# Mutations in a minibinder against a Verrucomicrobiota [Fe-S]-binding protein

The target is an [Fe-S]-binding protein from Verrucomicrobiota.

Target sequence: MTTPTTHSGSTGPKVGSEKLVKLSEAAASHLMGLLQKKEYPMGALKVSVVGGGCSGLQYQMELVPGAGPKDIVVESRGVRISVDPKSAVFISGSEVDFSTDLLKGGFRVTNPNARATCSCGDSFST

Starting binder sequence: SKDKLKRFFREVYEELKERLPEEKREVFEEAFEAFLDVVDDGDDEEESLRIMIRLVRRFFPDGPAERLVKRRYREFVGN

A model of the two together, with the target as the first chain:
């Protein structure tokens, strides 16, 4: 279950592993509910790198009805993550987490491999 | 050509991978394969180099790896 399979010969985006990007249990649980509410049976969390943060990078996350044809798709804890190749370079090794913290709740991206780190908040839209 | 550029980046990648702890090599490999897709999709060699530098900075916080990439690129374009 850690790597998606393409045994059925489907056409579409490339398949990546959880080494590239993954979801925490909290994030996956929350996203499953949101995807079900949106009625997106092939839906995914789209993660993109955008500029404008305190270190020059921010992540934008949104629910999409399906992954783009040039995206890399990772299945993590039963939820699909869709990432364009450029964003995949910058997100590599990261985890998407979800927090109910009273002051800083929401989705955020953390990267244990980063040394000169960005810790800026990220945006999520539905 | 993009084939020559990708070979150049892969040669540098292979050298840098040997400097990483084994547990980080798999994630570095996946990130590099995504980078090659960026090279295929783009048409700007210098932008590709800038993205490669950012990739290297994620895995190598010191200056030597970044300097190696820049030096090898100067050699690649000059010859």

All structures and outcomes here are computational predictions, not experimental measurements.

## Helices 2 and 3 and the loop that follows

The first mutant, V27N/D37Q/R58I/P61Y, is predicted to be damaging relative to the starting design. Binder Gln37 loses the aspartate's salt bridge to target Lys14, and Ile58 cannot reproduce the arginine's hydrogen bonds to the target backbone at Phe90 and Ser92. These losses may outweigh new contacts from Asn27 and Tyr61, although no mutation is isolated.

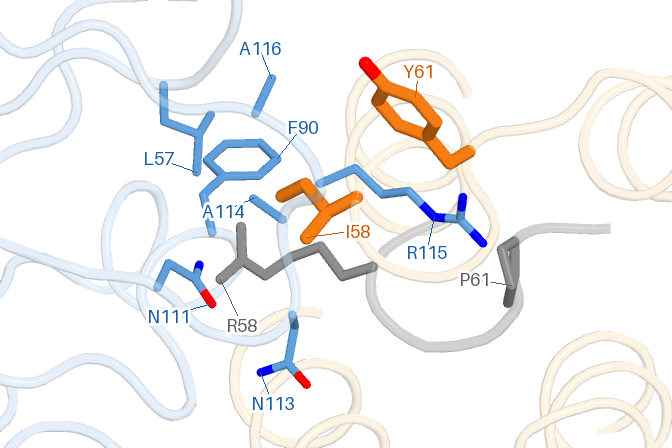
R58I and P61Y near target Phe90, Asn113 and Arg115, with old side chains in gray, new ones in orange and target residues in blue. Only one of the repeated predictions is pictured each time, with dashes for its possible hydrogen bonds; the text goes by what most predictions agree on, which may be fewer bonds.

V27P/E30V is also predicted to be damaging. In binder helix 2, Pro27 makes a backbone hydrogen bond to target Ser92, while Val30 trades the glutamate's hydrogen bonds to target Ser17 for additional packing. Farther along the helix, Asp37 loses packing and Asp41 loses its salt bridge to target Lys70, which may account for the cost.

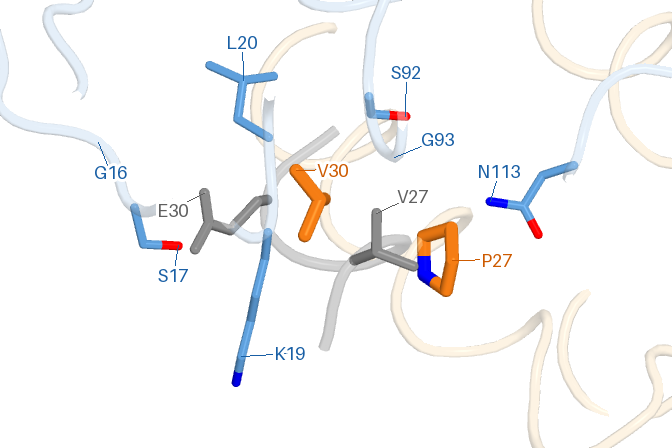
V27P and E30V beside target Ser17, Lys19, Leu20 and Ser92.

Alone, E30V is predicted to be tolerated, and the starting design remains the running best. The valine gives up target Ser17 but rests against target Leu20 and Ser92, suggesting a roughly even exchange of hydrogen bonding for packing.

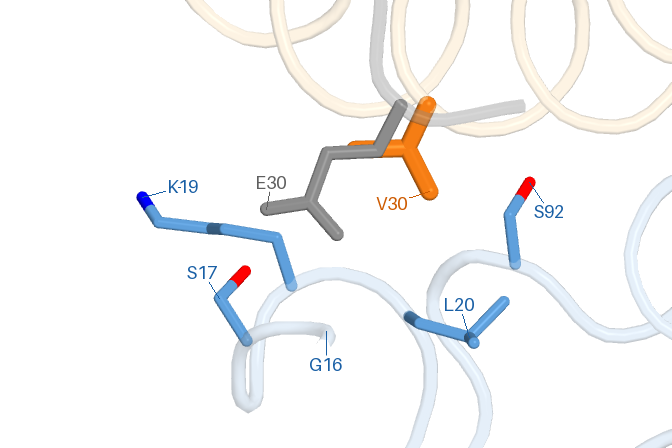
E30V with target Ser17, Leu20 and Ser92.

For V38W/P61D, the predicted effect is severely damaging, and the complex cannot be modelled reliably. Binder Val38 sits against target Pro85 and Lys86, whereas Pro61 only grazes target Arg115. A bulky tryptophan may not fit the valine's space, though the loop mutation could contribute.

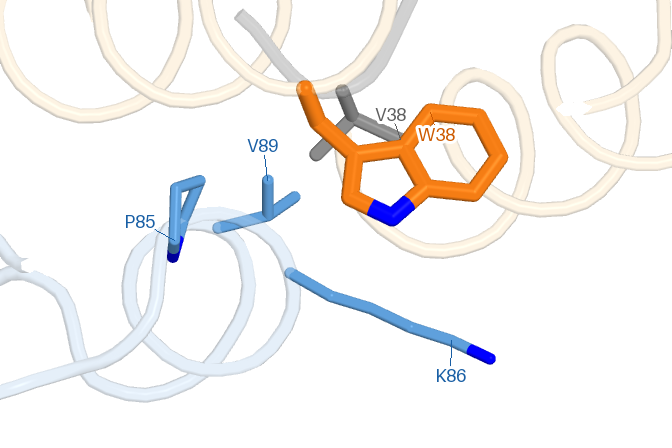
V38W facing target Pro85, Lys86 and Val89.

F60T is predicted to be advantageous and becomes the running best. Neither residue at this loop position touches the target consistently, so the benefit appears indirect. Nearby, binder Arg58 gains a hydrogen bond to the backbone of target Ile91, and both it and Phe59 now lie against target Ser92. The smaller residue may let the end of helix 3 settle differently.

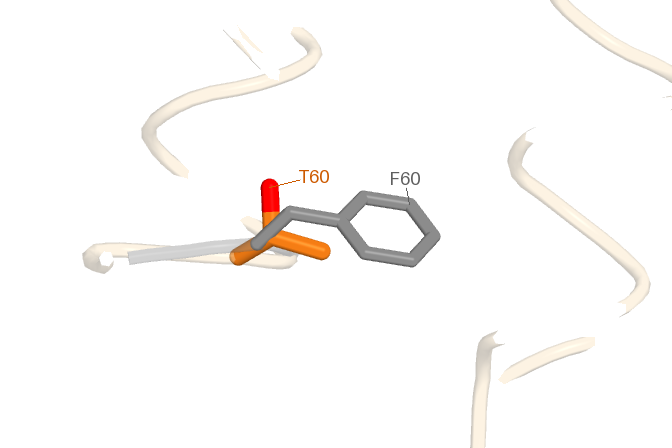
F60T, with no target residue close enough to be drawn.

Adding D37L/F59Y is predicted to be advantageous, and both mutations are carried forward. Binder Leu37 replaces the salt bridge to target Lys14 with packing across Lys14, Ile72 and Pro85, whose hydrocarbon surfaces plausibly suit leucine. Binder Tyr59, with its added hydroxyl, forms hydrogen bonds to the target backbone at Val89, Phe90 and Ser92. The binder also shifts on the target, and neither mutation can be credited separately.

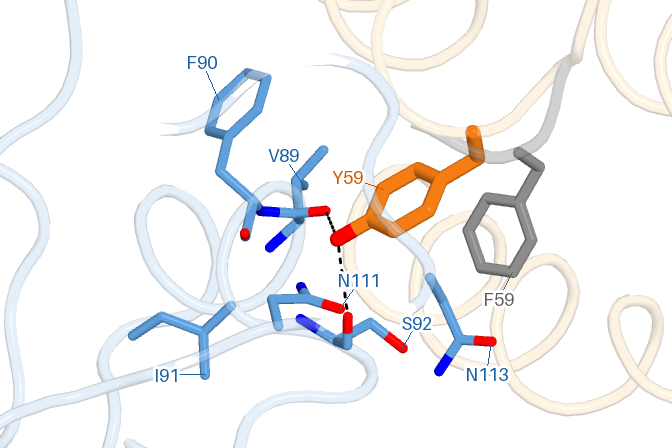
F59Y alongside target Val89, Phe90 and Ser92.

## The helix 2 face near target Val89 and Ser92

On this running best, V27P is predicted to be damaging. Proline keeps the backbone hydrogen bond to target Ser92 but loses the valine's packing against target Ser92, Gly93 and Asn113. Backbone hydrogen bonds from binder Arg57 and Thr60 to target Arg115 also disappear, so the cost may extend beyond the mutated site.

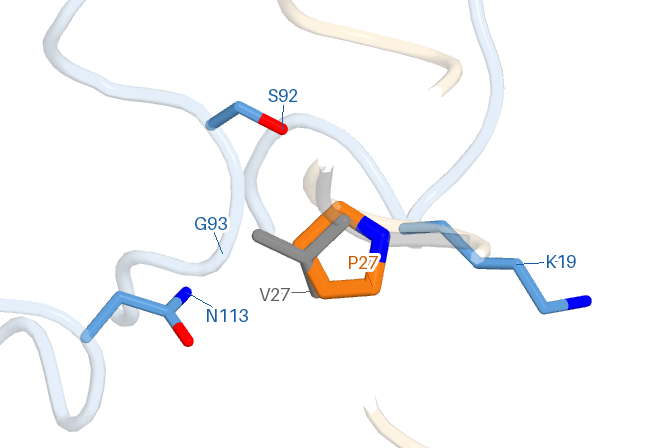
V27P near target Ser92, Gly93 and Asn113.

A31Q is predicted to be strongly damaging, leaving the binder without a dependable placement. Binder Ala31 lies directly against target Val89, where there is probably too little room for a long, polar side chain.

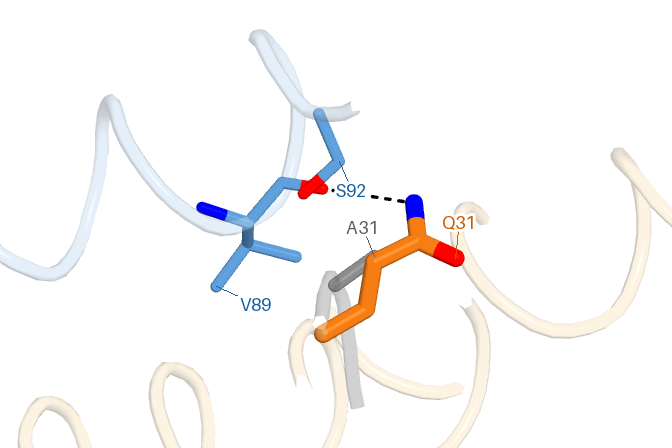
A31Q opposite target Val89 and Ser92.

## Binder position 58 and the surrounding interface

E30S/L37P/R58K/D62A is predicted to be severely damaging and gives no reliable complex. It replaces binder Leu37 and Arg58, each of which touches several target residues. Proline within helix 2 could also disrupt backbone hydrogen bonding, but the individual effects are unresolved.

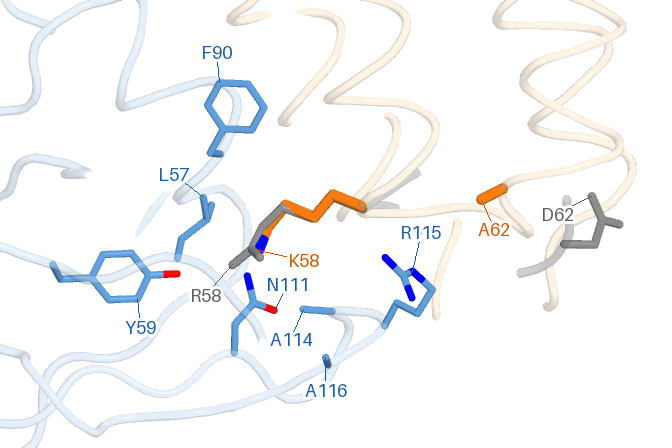
R58K and D62A near target Leu57, Phe90 and Arg115.

D62E is predicted to be tolerated and is not retained. The longer acidic side chain in the binder loop rests on target Arg115, which aspartate scarcely reaches, but the added contact brings no evident benefit.

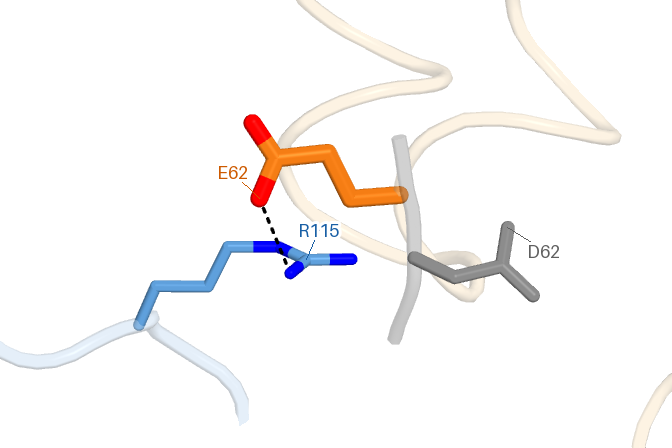
D62E beside target Arg115.

A strongly damaging effect is predicted for F35T/D40N/R58K/Y59F. Without its hydroxyl, binder residue 59 loses its hydrogen bonds and nearly all target contact. Lys58 finds new polar partners but no longer packs against target Leu57, Phe90 and Ala114. Binder positions 35 and 40 have little contact before or after, although removing Phe35 could disturb the binder's own fold.

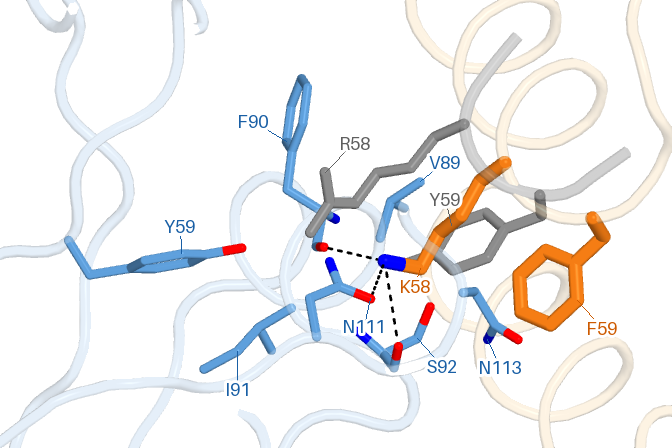
R58K and Y59F with target Phe90, Ser92, Asn111 and Asn113.

V27P/E30V/D41Q/R58M is predicted to be advantageous and becomes the running best. Binder Met58 lays a flexible, nonpolar chain against target Phe90, Asn113 and Ala114. Gln41 exchanges the salt bridge to target Lys70 for packing and a hydrogen bond to its backbone, and Val30 meets target Lys19, Leu20 and Ser92. The gain comes even though binder Tyr59 loses its hydrogen bonds to the target backbone. Since neither V27P nor E30V helps alone in earlier designs, the benefit may arise from D41Q, R58M or the combination.

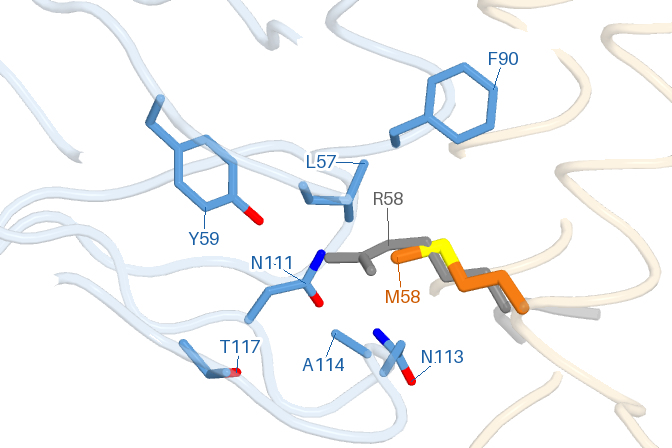
R58M among target Leu57, Phe90, Asn113 and Ala114.

## Helix 3 along target Lys86 and Phe90

E47K is predicted to be tolerated, leaving the running best unchanged. Reversing this binder charge removes the salt bridge to target Lys86 without supplying another stable contact, which suggests that the pairing contributes little.

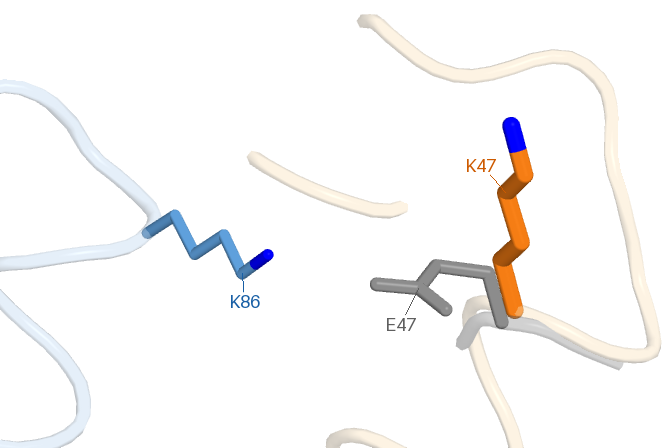
E47K next to target Lys86.

The prediction for K24I/F35M/R54M/Y59L is strongly damaging. Binder Met54 preserves contact with target Phe90, Met35 reaches target Val89, and position 24 stays marginal. Leu59, however, only brushes target Asn113, and Met58 loses that contact too. Removing the tyrosine ring may matter, but these modest changes do not fully explain so large an effect.

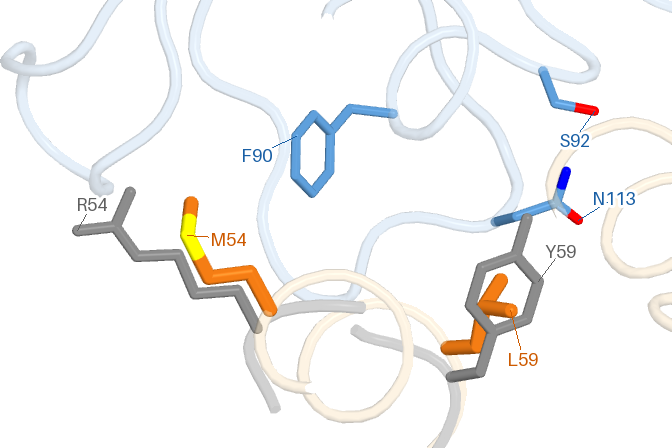
R54M and Y59L with target Phe90, Ser92 and Asn113.

E47T/I51V/L55R/M58Q is likewise predicted to be severely damaging. Binder Val51 keeps the isoleucine's partners, and Thr47 drops the apparently dispensable salt bridge. Arg55 gains hydrogen bonds but brings a charge against nonpolar target Val89 and Phe90, while Gln58 gives up the methionine's packing for other contacts. Burying these polar groups may cost more than their hydrogen bonds return.

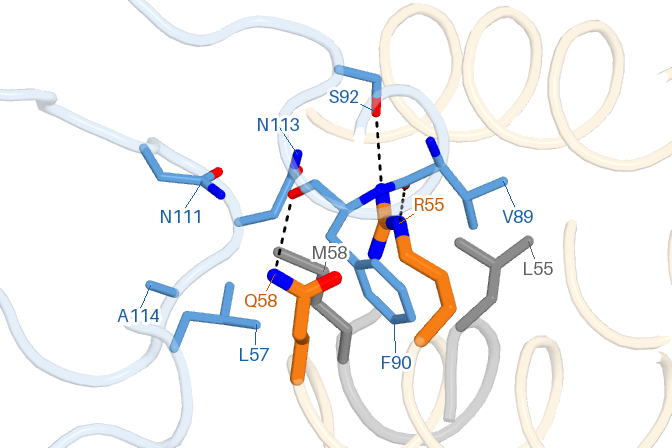
L55R and M58Q near target Leu57, Val89, Phe90 and Ser92.

## Helix 1 and the middle of helix 2

In helix 1, D3M/F8H is predicted to be tolerated and is not carried forward. Neither binder position makes a lasting target contact before or after mutation, consistent with the neutral result.

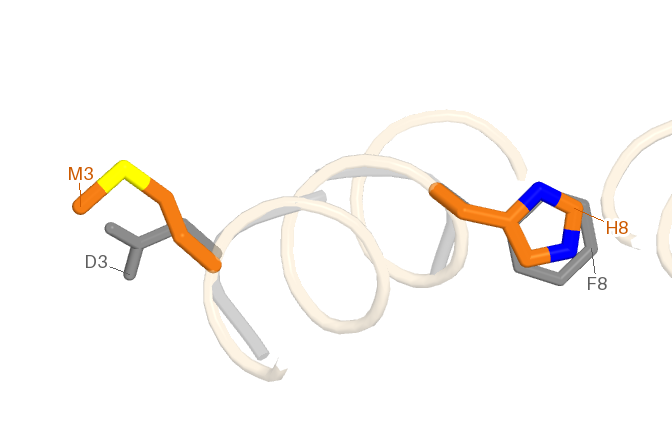
D3M and F8H, with no target residue near enough to be shown.

A31L/F35Y is predicted to be highly damaging, and no trustworthy bound arrangement emerges. Binder Ala31 contacts target Val89, which Phe35 only skims. Together with A31Q, this suggests that position 31 cannot accept bulk, whether polar or nonpolar, although Tyr35 may share responsibility.

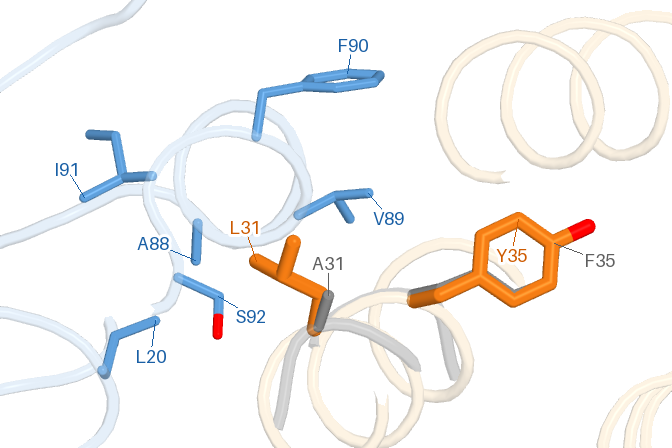
A31L and F35Y laid onto the earlier design's pose, near target Ala88, Val89 and Ser92.

## Contacts around target Pro85 and Asn113

E26W/L37V/V38E/M58H is predicted to be damaging. Binder Trp26 forfeits the salt bridge to target Lys19, the shorter Val37 no longer reaches target Ile72, and His58 loses target Asn113. Glu38 keeps the valine's partners but places a charge against target Pro85. Any of these changes could contribute.

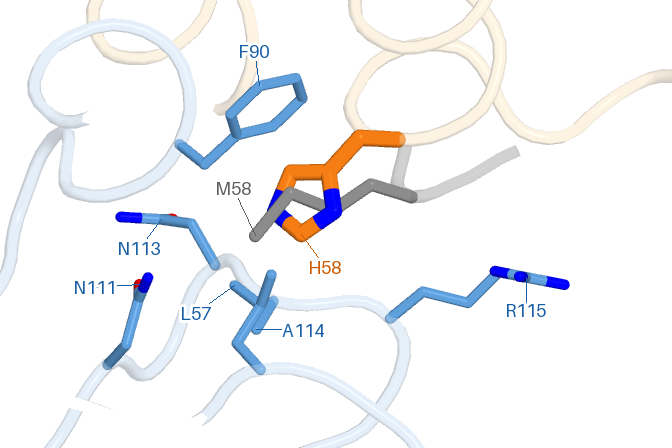
M58H beside target Phe90, Asn113 and Ala114.

Y59R has a damaging predicted effect, even though the arginine restores hydrogen bonds to the target backbone at Val89, Phe90 and Ser92. Elsewhere, binder Pro27 loses target Asn113, Ile51 loses target Val89, and Gln41 loses its hydrogen bond to target Lys70. Those losses, or the cost of removing water from a charged group, may outweigh the new bonds.

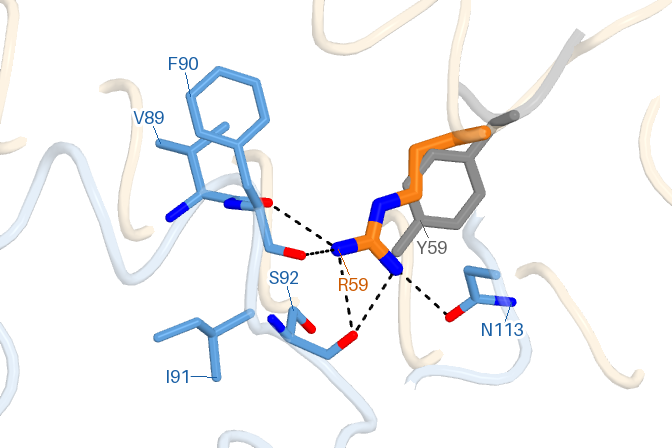
Y59R with target Val89, Phe90, Ser92 and Asn113.

## The interface as a whole

The best design overall carries V27P/E30V/D37L/D41Q/R58M/F59Y/F60T. Together these mutations are predicted to be highly advantageous over the start, and the interface is modelled with confidence.

Final binder sequence: SKDKLKRFFREVYEELKERLPEEKREPFEVAFEAFLLVVDQGDDEEESLRIMIRLVRMYTPDGPAERLVKRRYREFVGN

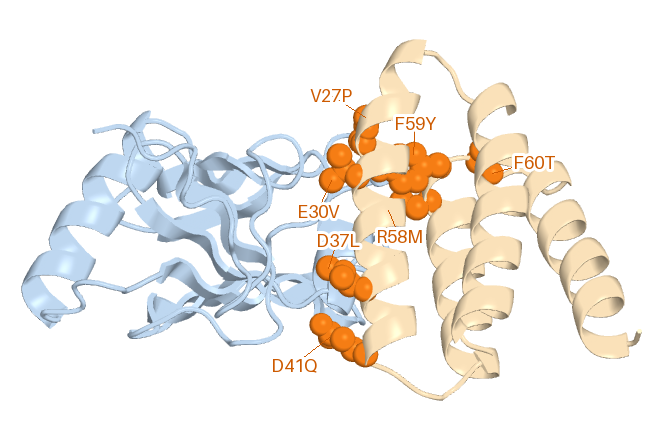
The final complex, with the target in pale blue, the binder in pale orange and side chains that differ from the start as orange spheres.

The predictions favor a largely nonpolar face on binder helices 2 and 3, covering the target from Pro85 to Phe90. Small alanines at binder positions 31 and 34 sit against target Val89, flanked by aliphatic Val38, Ile51 and Leu55. The favored combinations also include a leucine at 37 that reaches target Ile72, glutamine at 41 beside target Lys70, and methionine at 58 and tyrosine at 59 near target Asn113. Threonine is preferred to phenylalanine at 60, apparently indirectly, while proline at 27 is favored only as part of a combination.

Binder positions 3, 8, 30, 47 and 62 accept the substitutions tested alone or, in helix 1, as a pair. The predictions disfavor enlarging Ala31 and replacing binder Tyr59. On the less direct evidence of combined mutants, they also argue against bulk or charge at 38, proline at 37 and charge at 55. Overall, they favor preserving close packing over adding hydrogen bonds at its expense.